# Shaping a minibinder against a Roadblock/LAMTOR2 domain protein

The starting design is a 65-residue minibinder that sits edge to edge with a strand of its target, a Roadblock/LAMTOR2 domain-containing protein from Persephonella sp.

Target sequence: MKEKINEYRDLIDGLFILSSEGMMLEGYLPKGWTEENIYFGVFPVINILRNITKDTFVDITEAQDYTMVITTPDMNVFICVIGDKKKAPLGFLLTTVQEIYTAFLEKYGTKEENIKEIIERWRMNLS

Starting binder: MDFDVYIIDPDGDKVRVDEDDVEKIIEESENILVIILKSGDIAIRIYNDEDDDYEIHYVPVLKKN

Predicted complex (target, then binder):
């Protein structure tokens, strides 16, 4: 995952994966963003959405200076892609999130026990 | 109309939502409005005091065939 994510650093301002508790497992943030901004700004929206949909979703965010796409393969992790509107059009962000989503599923699987192991291995890779 | 709720088209442009398409409106907090459309789509509008602007979230329904 780390090498796959790093392929996008020149074009995608932020590309990161969050745990179900809102902790950053892997990836990078846009310049000037902090994990605190994610936990208090992004994660609350994720919580609203998972309580409503209770299934896989794709959230498309439009803010003043950026576009963000959020998806979840299994409601235990959330994949977030953030782009500058001038450098990375929405279609590119959607393609990027789909590629990371597919790579996640191929590497980690979706069985209940595998999910716990995937999270644990993911944290070991970050350390 | 002055119903200022938006979704996002495939090109990334905001598209105003017709009030007749709204199923339910939830005031999640003072600055966060959650709009459930009759289609099943979700729009979230977040007001940012610092920028005096809105952040728009659009969650299109994912259909299973």
């Amino acid at each position: 995952m780390k090498e796959k994510i790093n392929e996008y650093r020149d074009l995608i301002d932020g590309l990161f994966i969050l745990s179900s508790e809102g902790m950053m497992l892997e990836g990078y943030l846009p310049k000037g963003w902090t994990e605190e901004n994610i936990y208090f700004g992004v994660f609350p929206v994720i919580n609203i959405l998972r309580n409503i949909t209770k299934d896989t979703f794709v959230d498309i965010t439009e803010a003043q200076d950026y576009t963000m796409v959020i998806t979840t393969p299994d409601m235990n992790v959330f994949i977030c892609v953030i782009g500058d509107k001038k450098k990375a059009p929405l279609g590119f962000l959607l393609t990027t999130v789909q590629e990371i989503y597919t790579a996640f599923l191929e590497k980690y699987g979706t069985k209940e026990e595998n999910i716990k192991e995937i999270i644990e291995r993911w944290r070991m890779n970050l350390s | 109309m002055d119903f200022d709720v938006y979704i996002i088209d495939p090109d990334g442009d905001k598209v105003r939502v017709d009030e007749d398409d709204v199923e339910k409106i939830i005031e999640e907090s003072e600055n966060i409005l959650v709009i459930i459309l009759k289609s099943g789509d979700i729009a979230i509008r977040i007001y940012n005091d610092e920028d005096d602007d809105y952040e728009i979230h659009y969650v299109p329904v994912l259909k299973k065939n």

All structures here are computed, and so is every verdict on whether binding rises, falls or holds; nothing is measured.

In the binder's sixth strand, Ile56 and Tyr58 form backbone hydrogen bonds with target Glu62 and Ile60, while His57 hydrogen-bonds to target Asp59 and Thr61. Binder Glu28, Ile32, Ile42 and Ile44 cover a target helix bearing Ile48, Leu49 and Ile52. Each trial makes substitutions in the reference, the best binder so far.

## The paired strands and nearby loops

Trial 1 combines I32P, E55V and Y58M. Ile32 packs on target Ile48, Glu55 lies against target Thr61 and hydrogen-bonds to Tyr66, and Tyr58 pairs with target Ile60. Relative to the reference, predicted binding deteriorates sharply. No reliable pose emerges. Proline lacks the amide hydrogen used in sheets, and valine cannot replace glutamate's side-chain hydrogen bond, so several causes are plausible.

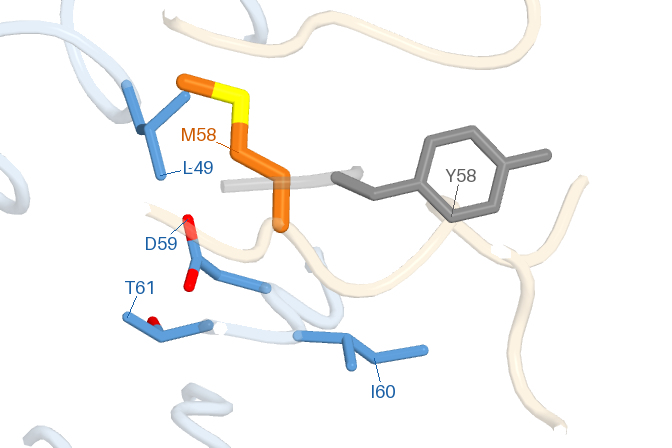
Y58M near target Leu49, Asp59, Ile60 and Thr61, with the old side chain gray, the new one orange and target residues blue. The close-ups each come from a single predicted structure, whose polar contacts are dashed; only those that persist from model to model count as bonds in the text.

Trial 2 makes I56Y, P60E and L62F. Ile56 pairs with target Glu62; Pro60 grazes target Val58 and Ile60, and Leu62 grazes Val58. These substitutions keep predicted affinity about level, and the reference stays. Tyr56 retains the pairing. Glu60 bonds to the backbone of target Val58, packs on Ile118 and Trp122, and forms a salt bridge with Arg121. Phe62 bonds to the backbone of target Thr56 and lies against Asn114, Glu117 and Ile118. Extra contacts evidently need not yield a net gain.

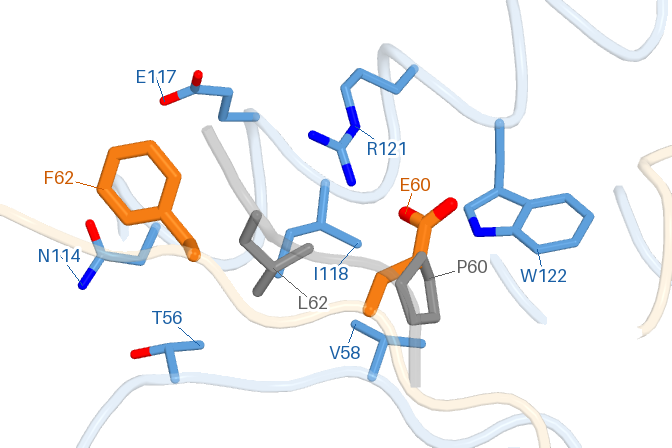
L62F and P60E with target Thr56, Val58, Ile118, Arg121 and Trp122.

Trial 3 is S39D, in a loop where Ser39 has no lasting target contact. Predicted affinity increases, and this variant becomes the reference. Asp39 makes no lasting contact either, so the gain is unexplained, though an effect on loop shape or overall charge is conceivable.

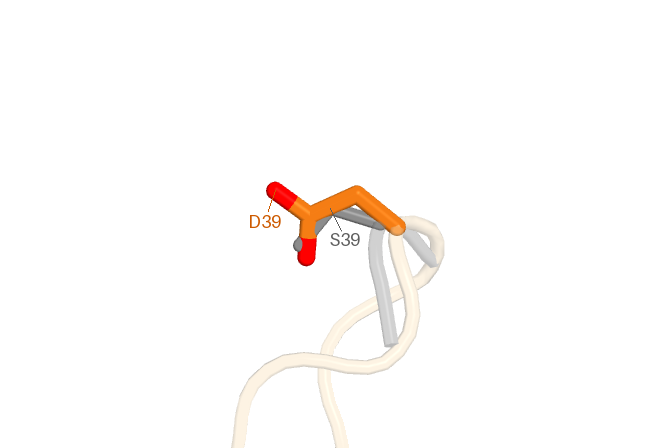
S39D, with no target residue near enough to draw.

Trial 4 tests I56Y alone, where Ile56 pairs with target Glu62. Predicted binding deteriorates. Tyr56 makes the same backbone bond, so the contacts do not account for the loss.

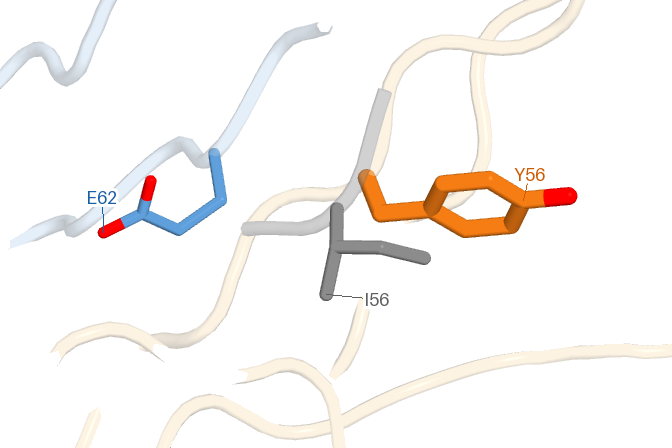
I56Y beside target Glu62.

## The target surface around Ile118 and Trp122

Trial 5 brings D9L, P60L and L62N. Asp9 brushes target Leu90, Trp122 and Leu126. In the current reference, Pro60 packs on target Ile60, Ile118 and Trp122, and Leu62 on target Glu117 and Ile118. The set raises predicted affinity and is carried forward. Leu9 only skims target Trp122. Leu60 keeps proline's partners and adds both packing and a backbone bond with target Val58, while Asn62 pairs with target Thr56 and rests on Ile118. Leucine may help by offering the amide hydrogen that proline lacks together with a hydrophobic side chain, but its share is not isolated.

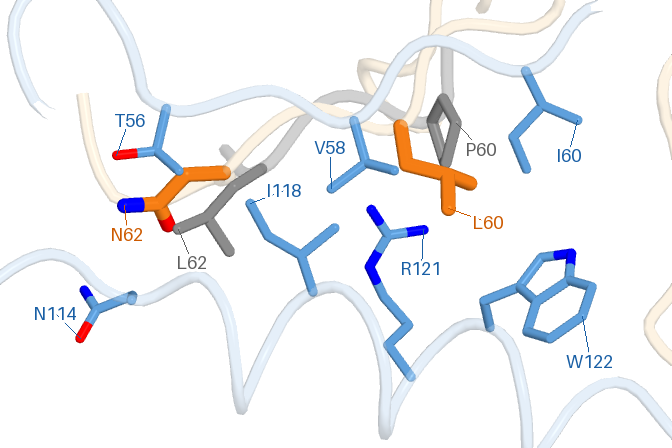
P60L and L62N with target Thr56, Val58, Ile60, Ile118 and Trp122.

Trial 6 introduces Y58W, L60K and N65Y. Tyr58 pairs with target Ile60, Leu60 fills the patch around target Ile118 and Trp122, and Asn65 grazes target Asp55. Expected affinity decreases greatly. The complex cannot be placed with confidence. Lysine would bring positive charge to a hydrophobic patch beside target Arg121, and tryptophan may crowd the paired strands.

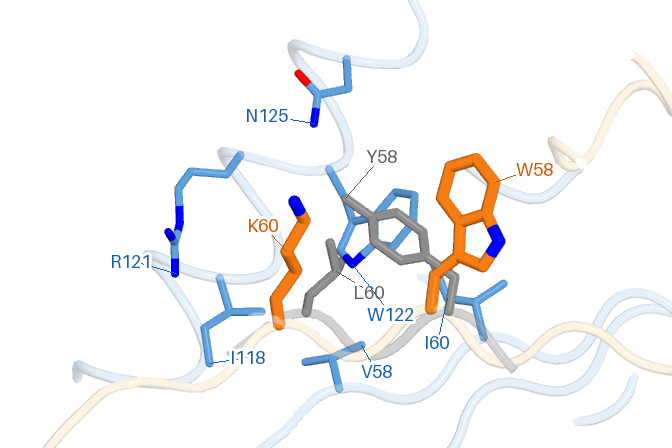
L60K and Y58W with target Val58, Ile60, Ile118, Arg121 and Trp122.

Trial 7 makes D41W, I44M and N62F. Asp41 forms a salt bridge with target Arg121, Ile44 packs on target Ile48 and Leu49, and Asn62 contacts target Thr56 and Ile118. Modelled binding deteriorates severely. There is no dependable pose. Phe62 is accommodated in trial 2, which casts some suspicion on the removed charge at 41 or the more flexible side chain at 44.

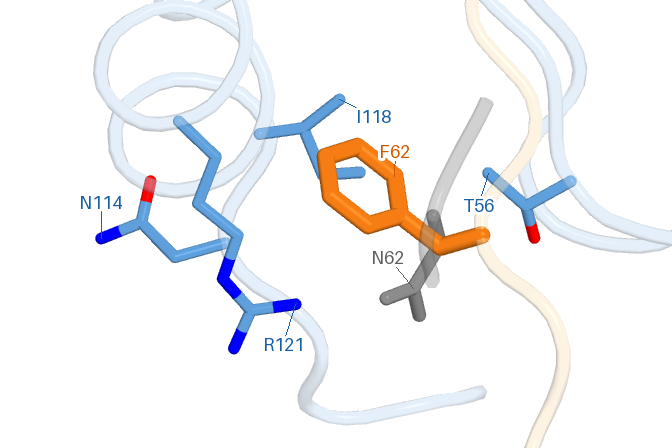
N62F near target Thr56, Asn114, Ile118 and Arg121.

Trial 8 combines L9S, I44N and L60I. Leu9 skims target Trp122, Ile44 covers target Ile48 and Leu49, and Leu60 packs between target Val58 and Trp122. Together they lower predicted affinity steeply. The pose becomes uncertain. Asparagine is probably a poor partner for the hydrophobic helix face, and isoleucine, branching close to the backbone, may not reach as leucine does.

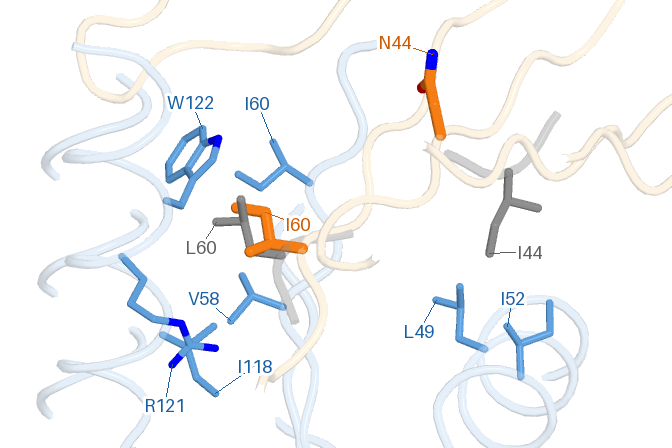
L60I and I44N with target Leu49, Ile52, Val58, Ile60 and Trp122.

Trial 9 tries I8H, I56V and N62L. Ile8 packs on target Ile60 and Glu62 and makes a backbone hydrogen bond to Trp122. Ile56 now only brushes target Ile60 and Thr61, and Asn62 pairs with target Thr56. Predicted affinity decreases by a wide margin. Leu62 keeps its pairing and Val56 remains marginal, but His8 merely grazes target Glu62, and binder Pro10 loses its packing on target Trp122, Arg123 and Asn125. Ile8 may therefore help seat the neighbouring loop.

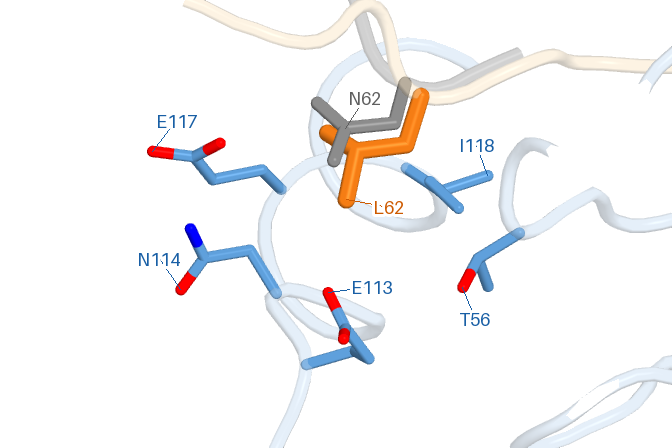
N62L with target Thr56, Asn114, Glu117 and Ile118.

Trial 10 makes P10R, I56M and N62Q. Pro10 rests on target Trp122, Arg123 and Asn125, Ile56 skims the target strand, and Asn62 contacts target Thr56 and Ile118. Computed binding deteriorates. Met56 stays peripheral and Gln62 adds a hydrogen bond to target Asn114. Arg10 still touches target Trp122 but sits close to Arg123, so repulsion between like charges is a likely cost.

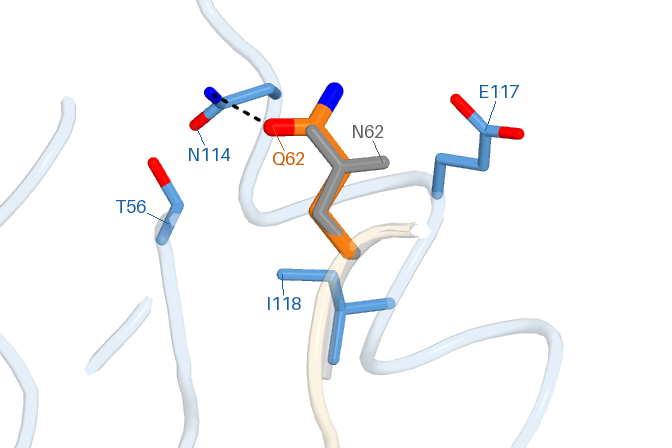
N62Q with target Thr56, Asn114, Glu117 and Ile118.

## The Leu49 helix and the adjoining strand

Trial 11 introduces V34L, I42K and H57N. Val34 grazes target Ile52, and Ile42 packs on it. His57 lies against target Val45 and hydrogen-bonds to Asp59 and Thr61. The combination lowers expected affinity drastically. No convincing pose remains. Lysine would place a charge against the hydrophobic helix, while the shorter asparagine may fail to bridge histidine's partners.

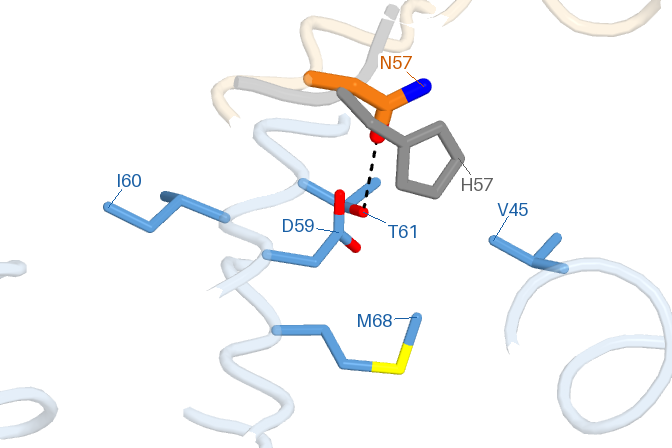
H57N with target Val45, Asp59, Thr61 and Met68.

Trial 12 combines I44A, I46L and L60F. Ile44 covers target Ile48 and Leu49, Ile46 brushes target Val45, and Leu60 occupies the patch by target Trp122. Predicted affinity decreases greatly. The binder finds no well-defined position. All the new residues are nonpolar, which suggests that shape matters: alanine may leave a gap, and phenylalanine may be too bulky.

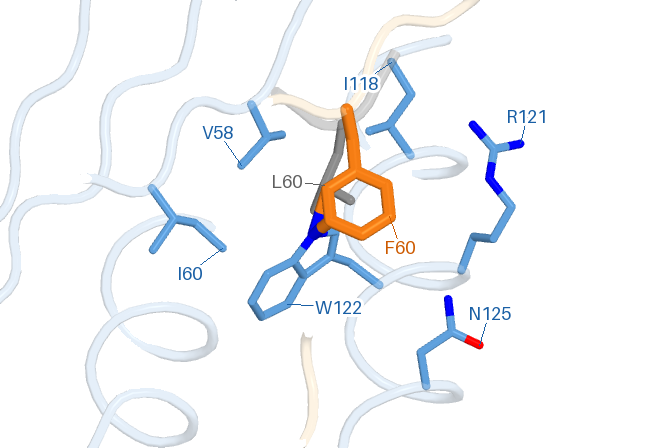
L60F with target Val58, Ile60, Ile118 and Trp122.

Trial 13 makes I8N, V59T and L60I. Ile8 contacts target Ile60, Glu62 and Trp122; Val59 packs on target Leu49, Phe57 and Asp59; Leu60 pairs with target Val58 and packs around it. Predicted binding deteriorates sharply. Thr59 keeps valine's partners and adds a hydrogen bond to target Asp59. Ile60 in the binder, however, retains only the backbone bond, Asn8 makes just glancing contacts, and Pro10 comes off the target as in trial 9. Lost hydrophobic packing is the likely cause.

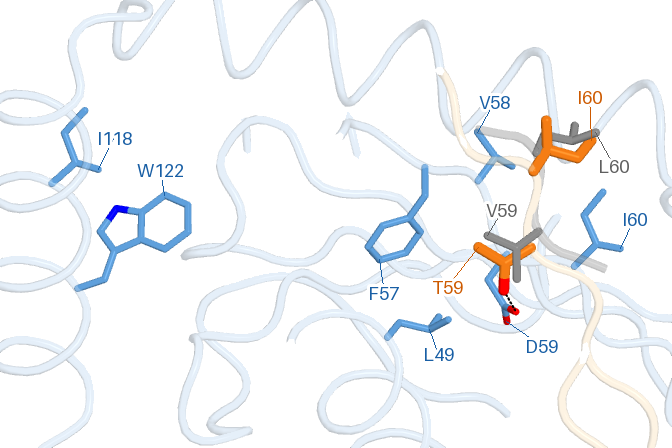
L60I and V59T with target Leu49, Phe57, Val58, Asp59 and Ile60.

## The sixth strand and the binder's termini

Trial 14 brings D53T, Y54D and I56Y. Asp53 and Tyr54 have no persistent target contacts, and Ile56 skims target Ile60 and Thr61. The set raises predicted affinity and becomes the reference. Thr53 and Asp54 lightly touch the target loop around Gln64, and Tyr56 restores the backbone bond with target Glu62. Farther along, Leu60 reaches target Ile119 and Asn62 hydrogen-bonds to target Asp55 and Glu113, although Asp41 loses its salt bridge. The strand may be seated better overall. Since I56Y alone is unfavorable in trial 4, its effect appears to depend on context.

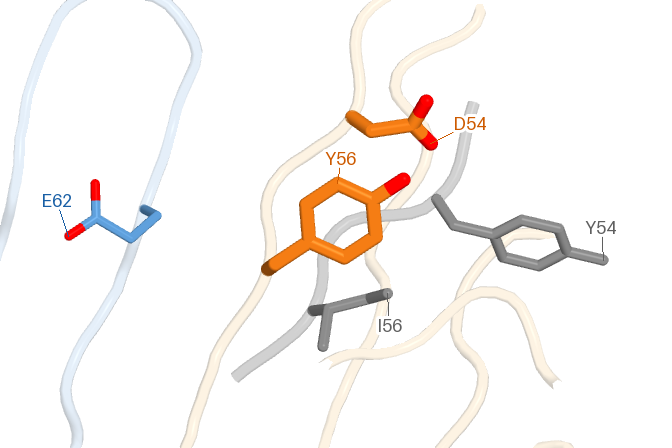
I56Y and Y54D with target Glu62.

Trial 15 tests Y58L, where Tyr58 pairs with target Ile60. Expected affinity decreases. Leu58 keeps the pairing and packs on target Trp122, yet binder Ile44 loses target Leu49, Leu60 loses target Ile119, and Asn62 loses its bond to target Asp55. Tyrosine may support the fit of the wider interface.

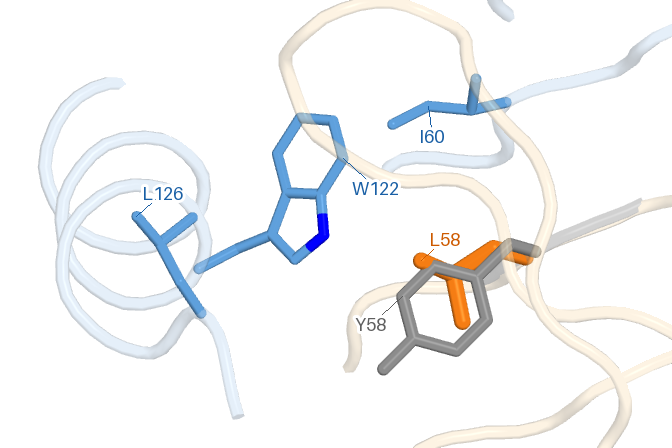
Y58L with target Ile60, Trp122 and Leu126.

Trial 16 makes F3L, V5A and D13E, at positions with no stable target contact. Modelled binding deteriorates. The new residues also stay clear of the target, so the contacts offer no explanation; smaller side chains at 3 and 5 might loosen the binder's own fold.

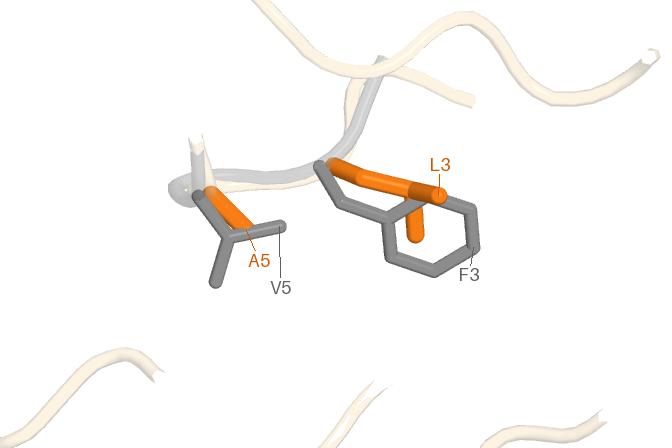
F3L and V5A, with no target residue near enough to draw.

Trial 17 combines I8F, Y56K and N62H. Ile8 contacts target Ile60, Glu62 and Trp122, and Tyr56 pairs with target Glu62. Asn62 bonds to target Asp55 and Glu113 and rests on Ile118. The substitutions lower predicted affinity steeply. No trustworthy pose results. Phenylalanine may not fit isoleucine's space, and histidine may miss asparagine's hydrogen bonds, but their effects cannot be separated from that of Lys56.

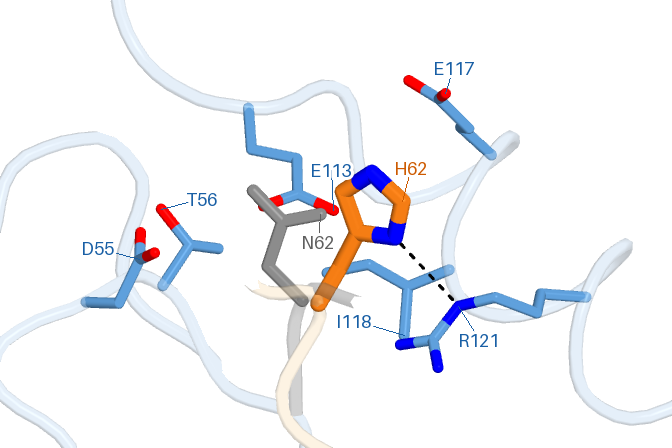
N62H with target Asp55, Thr56, Glu113 and Ile118.

## The whole interface

The best design comes from trial 14 and carries D9L, S39D, D53T, Y54D, I56Y, P60L and L62N. Its interface is modelled with confidence, and its predicted binding is far better than that of the start.

Final binder: MDFDVYIILPDGDKVRVDEDDVEKIIEESENILVIILKDGDIAIRIYNDEDDTDEYHYVLVNKKN

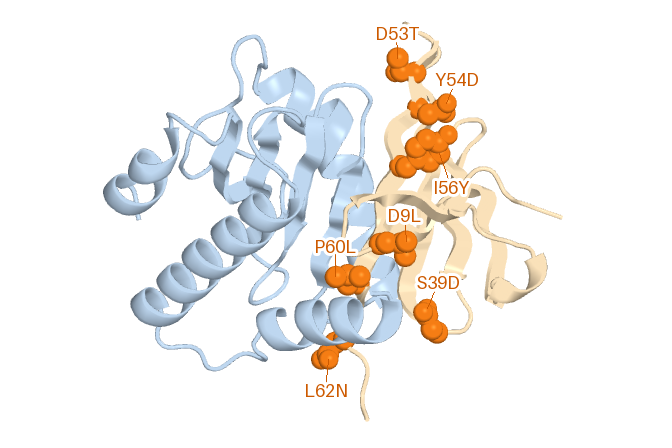
The final complex, with the target pale blue, the binder pale orange and side chains that differ from the start as orange spheres.

The predictions favor a binder strand paired with target Glu62, Ile60 and Val58 through positions 56, 58 and 60, with hydrophobic packing on both sides. On one side, Ile32, Ile42, Ile44 and Val59 cover the helix bearing target Ile48, Leu49 and Ile52. On the other, Leu60 meets target Ile118, Ile119 and Trp122, while Ile8, Leu9 and Pro10 extend the contact from target Ile60 to Leu126. Polar side chains suit places with ready partners: Glu55 by target Tyr66, His57 by target Asp59 and Thr61, and Asn62 by target Asp55 and Glu113.

Single substitutions support tyrosine over leucine at 58 and aspartate over serine at 39. The remaining preferences are less certain because they come from grouped changes. With that caveat, the predictions disfavor replacing Ile8, Ile44 or Leu60, even with other hydrophobic residues, as well as proline in the strand at 32, charge against the Ile52 helix face, and positive side chains beside target Arg121 or Arg123.